User: Which surface does this nanobody cover on its target, a DUF1858 domain-containing protein from Actinomycetota?

Target: MSGAAPGKAAPGEGGRPRVRGSTTIAELLRRHPDGSARRLLAAIGVPCAYCGGAPREPITQAARRHGRDPGAFLRVFQALDEGWPADELIAAAQRKTDKKR

Starting nanobody: QVQLVESGGGLVQSGDSLRLSCTASGRISDFNVLGWYRQAPGKRRELVADIYSNGMLDYADSVKGRFTISRDNTKDTVYLQMNSLKPEDTAVYYCNAFRFKGRLEYWGKGTQVTVSS

Modelled complex:
């Protein structure tokens, strides 16, 4: 656990609502016009989710469709707002959850 | 550390073609993705095209069908073939190389492309 973050951004500097489970793939792509959301989708093994599929599909639904933990998708895309996510968050989003037991 | 150097930019007319090159001082095969980005004055830098190590390609909607990204690993070079250029394509174009694990990222200095009407 890191110490307190003395540079907590002033309220409103980011200006936008946080990514939610209901945030769609299309919204993620628009949110990151620098292409980082497309790269992150590729890194977690879901590149086809943005290629022309259902642009209104929520990220939690995309996670379930690909056999992944919806919470892990939420966390990795929330982290993207701060920069490229830590390796452990990406790995958590890559893990399949179906058929584990 | 890898250096990326772009070339091939210039002033062209609407409808013309231009080919950009990006030469790396290291091996481009070491990266998960190689890309081209562009930034017009007063705008955020935006993705133009990515080529992934598994062969997957990705293009911004605004350039699909007109631009083609490719690479030559033996020359450690990434290309952007730009056809049917429009004034809206005017920007500084940057080469990017990125490895996901460990967030290893390199940028070129950029090359100017100007498309007159």
């Amino acid at each position: 656990m890191s110490g307190a973050a003395p540079g907590k951004a002033a309220p409103g500097e980011g200006g936008r609502p946080r990514v939610r489970g209901s945030t769609t793939i299309a919204e993620l792509l628009r949110r990151h016009p620098d292409g980082s959301a497309r790269r992150l989708l590729a890194a977690i093994g879901v590149p086809c989710a943005y290629c022309g599929g259902a642009p209104r599909e929520p990220i939690t639904q995309a996670a379930r469709r690909h056999g992944r933990d919806p919470g892990a998708f939420l966390r990795v895309f929330q982290a993207l707002d701060e920069g490229w996510p830590a390796d452990e968050l990406i790995a958590a989003a890559q893990r399949k959850t179906d058929k584990k037991r | 550390q890898v250096q990326l150097v772009e070339s091939g930019g210039g002033l062209v007319q609407s409808g013309d073609s231009l080919r950009l090159s990006c030469t790396a001082s290291g091996r481009i095969s070491d990266f998960n993705v190689l890309g081209w980005y562009r930034q017009a004055p007063g705008k955020r830098r935006e993705l133009v095209a990515d080529i992934y190590s598994n062969g997957m390609l990705d293009y911004a909607d605004s350039v699909k069908g007109r631009f083609t990204i490719s690479r030559d690993n033996t020359k450690d070079t990434v290309y952007l073939q730009m056809n049917s250029l429009k004034p809206e394509d005017t920007a500084v174009y940057y080469c990017n190389a990125f490895r996901f694990k460990g967030r290893l990222e390199y940028w070129g200095k950029g090359t100017q492309v100007t498309v007159s009407s």

Expert: It covers a helical patch bearing the target's R38, R39, A42, A43 and D87, along with loop residues including D34, P47 and W84. Numbering is sequential along each chain, with no antibody scheme. All structures and outcomes here are computed predictions, and none comes from an assay. Each design is compared with the template, the best design so far.

User: The binder's Y52, in CDR2, rests against the target's A42. What does Y52T do?

Expert: The design scores below the template. Threonine only grazes A42, and although the binder's F100 now reaches that residue, the salt bridge from binder D50 to target R39 and a backbone hydrogen bond to target D87 are lost. The ring probably helps seat the binder.

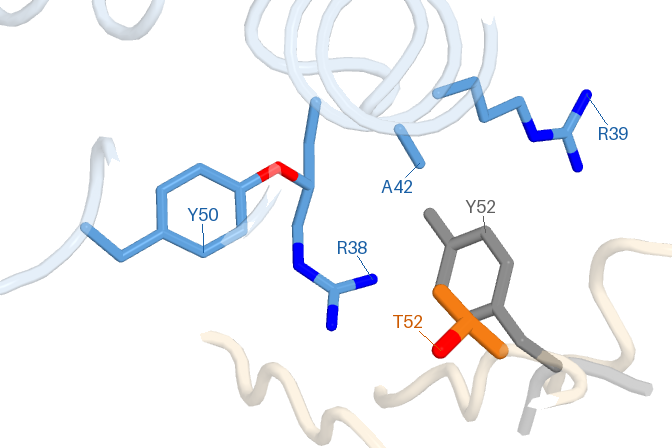
Y52T near target R38, R39, A42 and Y50, with the old side chain gray, the new one orange and target residues blue. Dashes in these pictures mark polar contacts in a single prediction; the description keeps to bonds found in a majority of the models.

User: F100 in CDR3 lies against the target's A43 and W84, and its backbone hydrogen-bonds to W84. How about F100D?

Expert: It is a far poorer predicted binder, with no reliable pose. A short, charged side chain likely suits this nonpolar patch badly.

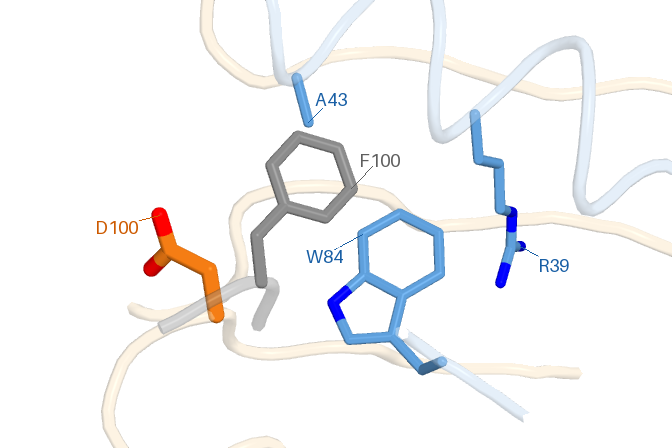
F100D laid onto the template's pose, near target R39, A43 and W84.

User: V33 in CDR1 touches the target's R39. What happens with V33A?

Expert: The modelled interaction gets weaker. Alanine still meets R39, but presumably fills less of the space beside it.

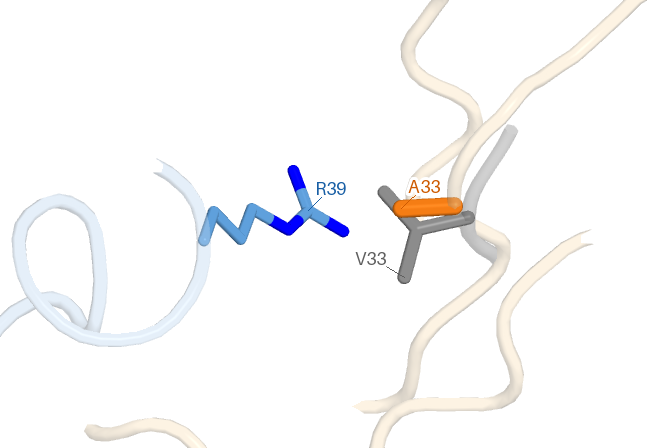
V33A beside target R39.

User: What if the binder's Y52, against target A42, becomes serine in Y52S?

Expert: That comes out far behind in the prediction, and no placement can be trusted. Serine is even smaller than threonine, which again suggests a need for the ring's broad surface.

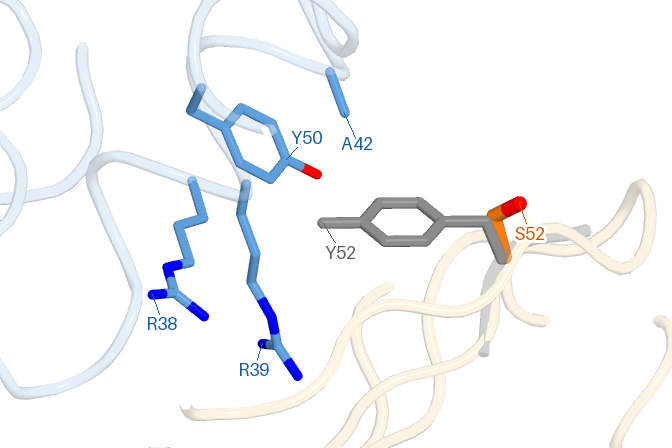
Y52S laid onto the template's pose, near target R38, R39, A42 and Y50.

User: L34 in CDR1 has no consistent contact with the target. What about L34S?

Expert: It scores level with the template, which stays. Serine makes no lasting contact either.

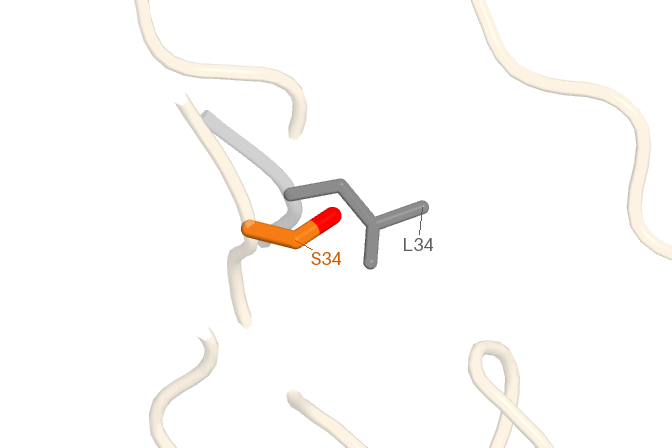
L34S, with no target residue close enough to draw.

User: L104 in CDR3 also lacks a steady contact. What does L104I do?

Expert: The modelled interface improves, and this design becomes the template. Isoleucine stays off the target too, so contacts don't explain the gain. Its branching near the backbone may steady the loop.

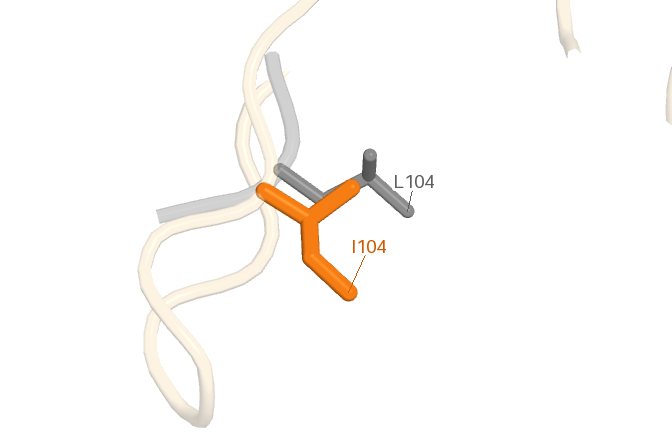
L104I, with no target residue close enough to draw.

User: K101 in CDR3 just brushes the target's D87. And K101T?

Expert: The prediction is about the same, so lysine stays. Threonine brushes D87 as well, suggesting that the positive charge contributes little.

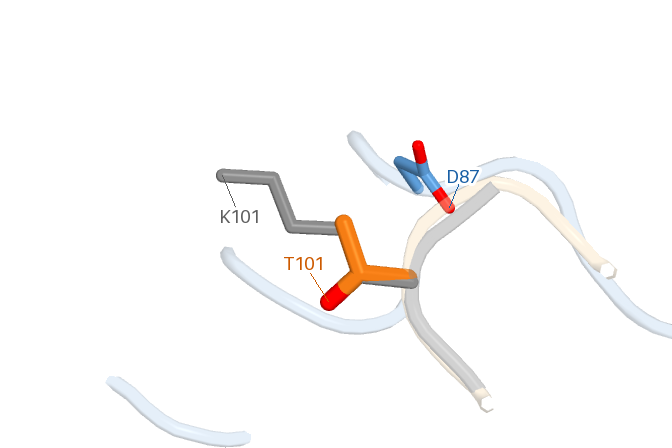
K101T beside target D87.

User: The binder's D50, in CDR2, forms a salt bridge with the target's R39. How does D50E fare?

Expert: The modelled interface deteriorates sharply. Glutamate keeps the bridge, but the pose shifts and the binder's framework Y37 stops packing against R39. The extra methylene probably makes the acid too long for this spot.

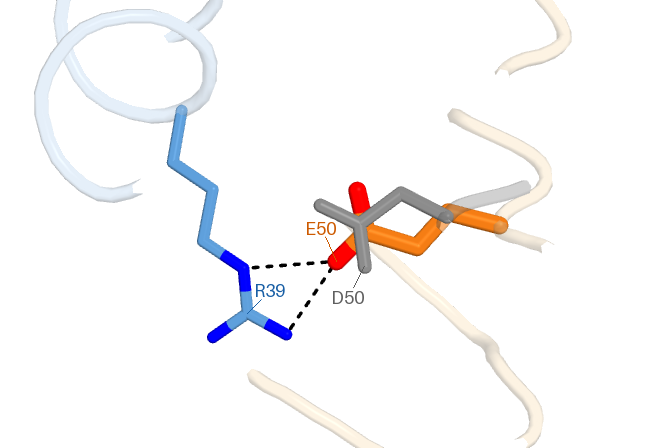
D50E beside target R39.

User: What about F100Y, where the binder's ring lies against target A43 and W84?

Expert: It scores far below the template, and the prediction settles on no dependable pose. The added hydroxyl may be hard to accommodate among nonpolar neighbors.

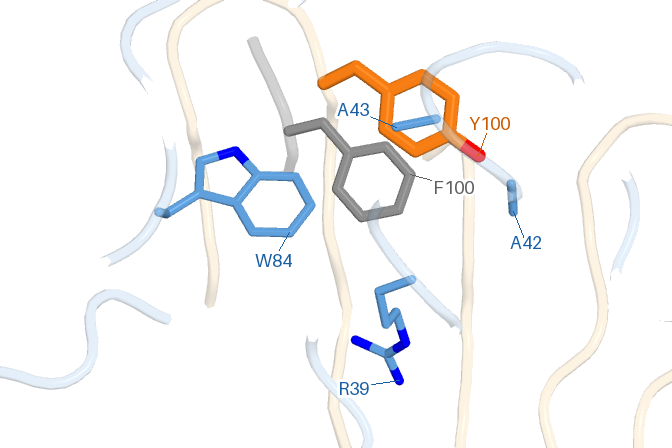
F100Y near target R39, A42, A43 and W84.

User: R103 in CDR3 leans on the target's W84. What happens with R103G?

Expert: It is a better predicted binder and becomes the template, carrying L104I along. Glycine hardly reaches W84, while the binder's F100 gains contact with target A42. Removing the long side chain, or freeing the backbone, may let the loop settle closer.

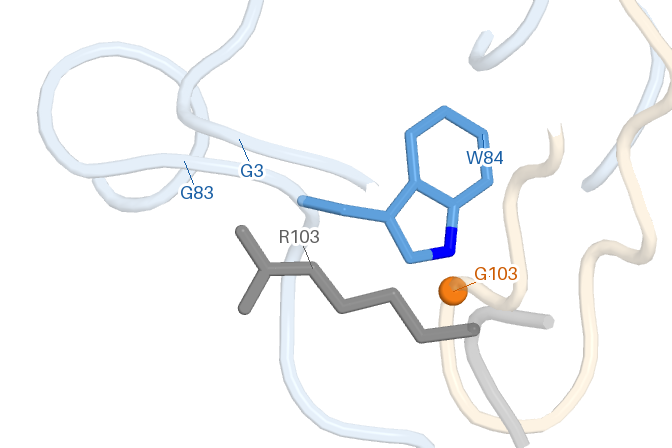
R103G near target G3, G83 and W84.

User: D58 in CDR2 lies against the target's R38 and forms a salt bridge with it. What does D58Q do?

Expert: The design comes out even in the prediction and is not kept. Glutamine still touches R38 and hydrogen-bonds to it, although binder Y37 loses its packing against target R39. A neutral polar partner seems enough for R38.

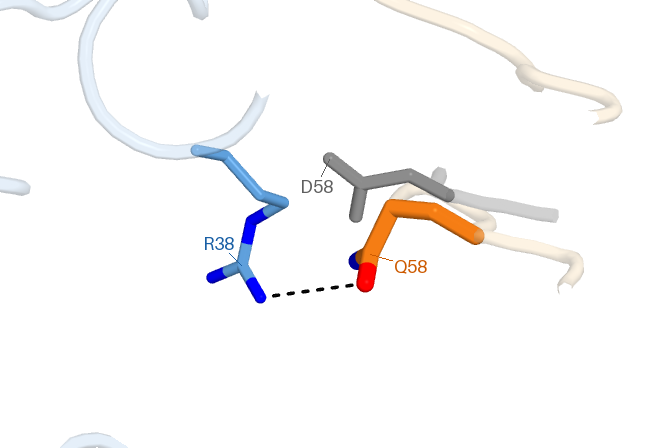
D58Q beside target R38.

User: In this template the binder's Y52 touches both R39 and A42 of the target. How about Y52R?

Expert: The modelled interaction gets weaker. The pose moves, and arginine only skims target A42 and P47. Binder M56 picks up target C48, but binder V33 and Y37 lose packing against R39, and Y37 loses its hydrogen bond to the target's D34 backbone. Length apparently cannot replace the ring, and a positive charge near two target arginines may also hurt.

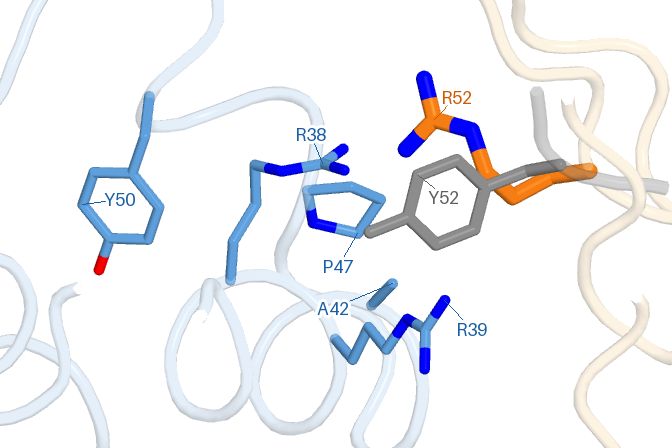
Y52R near target R38, R39, A42, P47 and Y50.

User: F98 in CDR3 contacts the target's R39 and W84. What about F98Y?

Expert: It falls far behind in the prediction and yields no credible pose. There may be no room or hydrogen-bond partner for the hydroxyl.

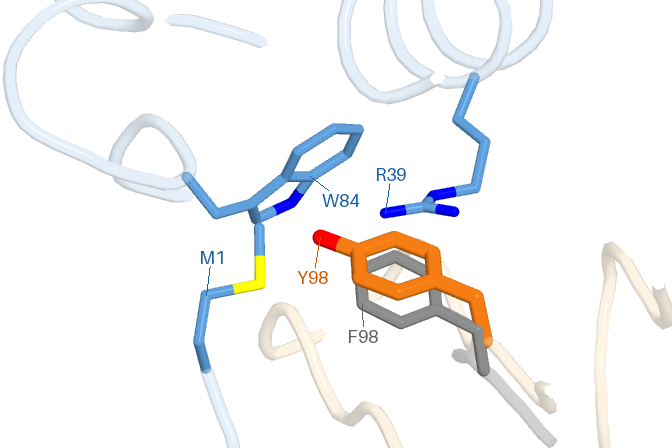
F98Y near target M1, R39 and W84.

User: R99 in CDR3 makes no regular contact with the target. And R99K?

Expert: The score hardly changes, and the template stands. Lysine likewise stays clear of the target. Binder M56 gains a contact with target Y50, to no evident benefit.

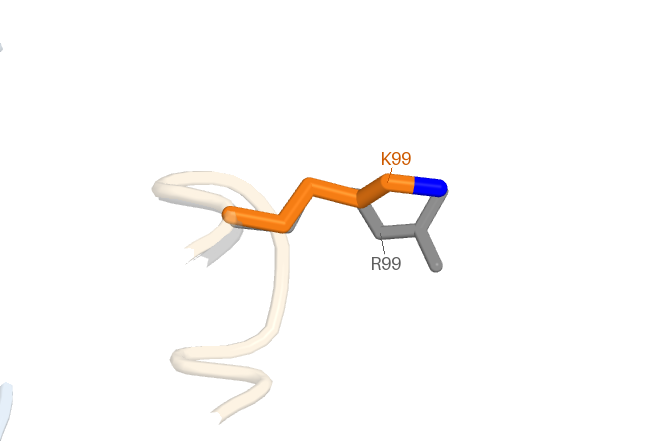
R99K, with no target residue close enough to draw.

User: How does V33I fare, at the binder valine touching target R39?

Expert: It is an equally good predicted binder, so valine remains. Isoleucine still meets R39, but binder D50 loses its salt bridge, and binder Y37 loses both its R39 packing and its bond to target D34. The contacts don't explain why those losses cost so little.

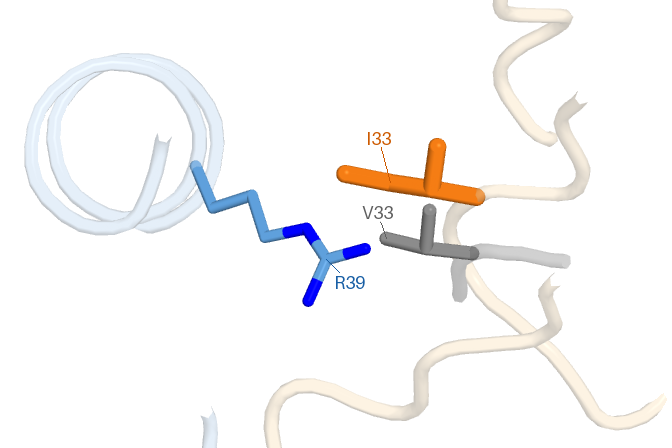
V33I beside target R39.

User: G35 in CDR1 is only just within reach of the target's R39. What does G35L do?

Expert: The design scores about the same and is not adopted. Leucine also makes only glancing contact. The pose shifts, and R39 loses its packing with binder Y37, its salt bridge with D50 and its hydrogen bond with N96. Again, the contacts don't account for the unchanged outcome.

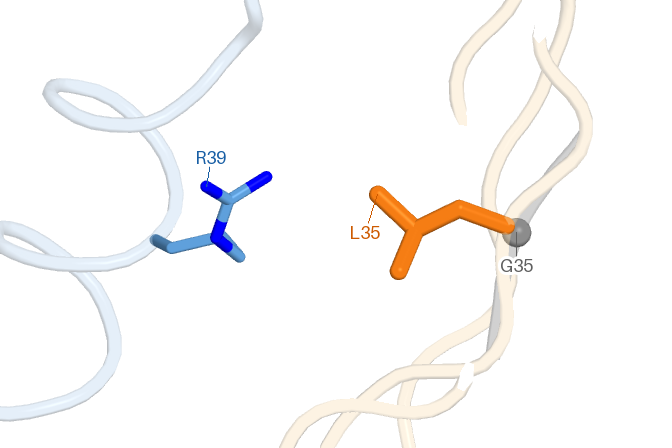
G35L beside target R39.

User: With R103G in place, the binder's F100 touches target R39, A42, A43 and W84, with a backbone hydrogen bond to W84. What does F100Y do here?

Expert: It scores below the template. Tyrosine keeps A43, W84 and the backbone bond but lets go of R39 and A42, and binder Y37 loses its R39 packing and D34 bond. The hydroxyl seems unwelcome in both templates, though less costly in this one.

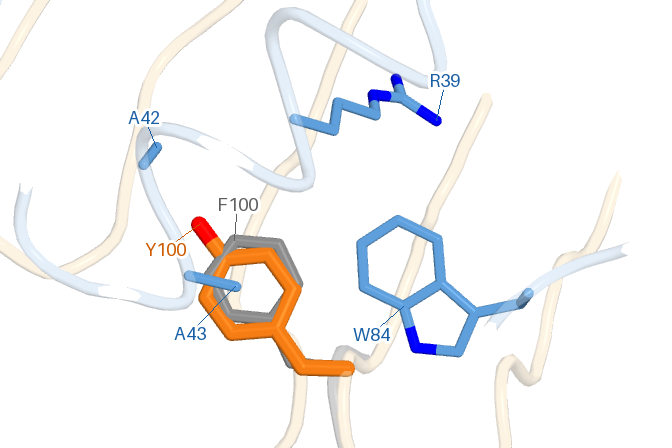
F100Y near target R39, A42, A43 and W84.

User: And F98M, at the binder ring that contacts target R39 and W84?

Expert: The modelled interaction is about as strong as before, and phenylalanine stays. Methionine touches both residues, although the pose shifts and binder F100 leaves target A42. Taken with tyrosine, this suggests that a nonpolar side chain matters more here than an aromatic one.

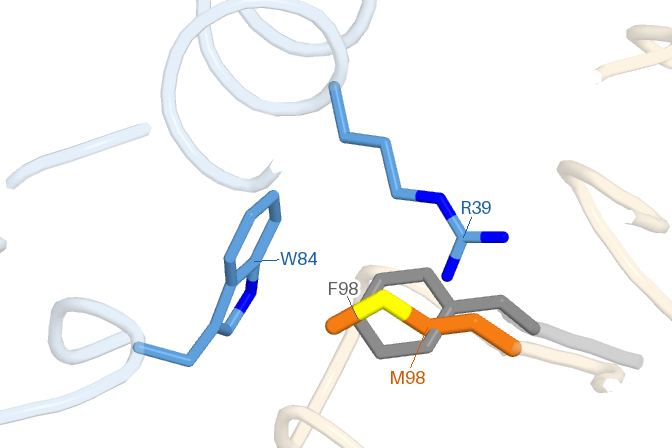
F98M beside target R39 and W84.

User: Which design is best overall?

Expert: The one carrying R103G and L104I. It is a far better predicted binder than the starting nanobody, and its interface is modelled with confidence.

Final nanobody: QVQLVESGGGLVQSGDSLRLSCTASGRISDFNVLGWYRQAPGKRRELVADIYSNGMLDYADSVKGRFTISRDNTKDTVYLQMNSLKPEDTAVYYCNAFRFKGGIEYWGKGTQVTVSS

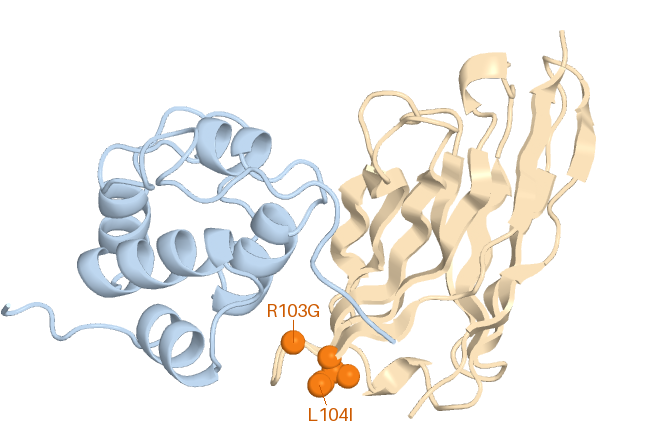
The final complex, with the target pale blue, the binder pale orange and the substituted positions R103G and L104I as orange spheres.

User: What does this target want from a binder?

Expert: The predictions favor surrounding the target's R39. The binder's D50 and E105 form salt bridges with it, Y37 and N96 supply hydrogen bonds, and V33, Y37, Y52, F98 and F100 press against it. Aspartate is preferred to glutamate at binder position 50, and valine or isoleucine to alanine at 33.

Over the target's A42, A43 and W84, they favor large, mostly nonpolar side chains: tyrosine at binder position 52, phenylalanine at 100, and phenylalanine or methionine at 98. The target's R38 accepts either aspartate or glutamine at binder position 58. In CDR3, glycine at 103 and isoleucine at 104 are favored despite little direct contact, perhaps for the shape they give the loop.

The predictions argue against small or positively charged replacements at 52, a longer acid at 50, an added hydroxyl at 98 or 100, and a negative charge at 100.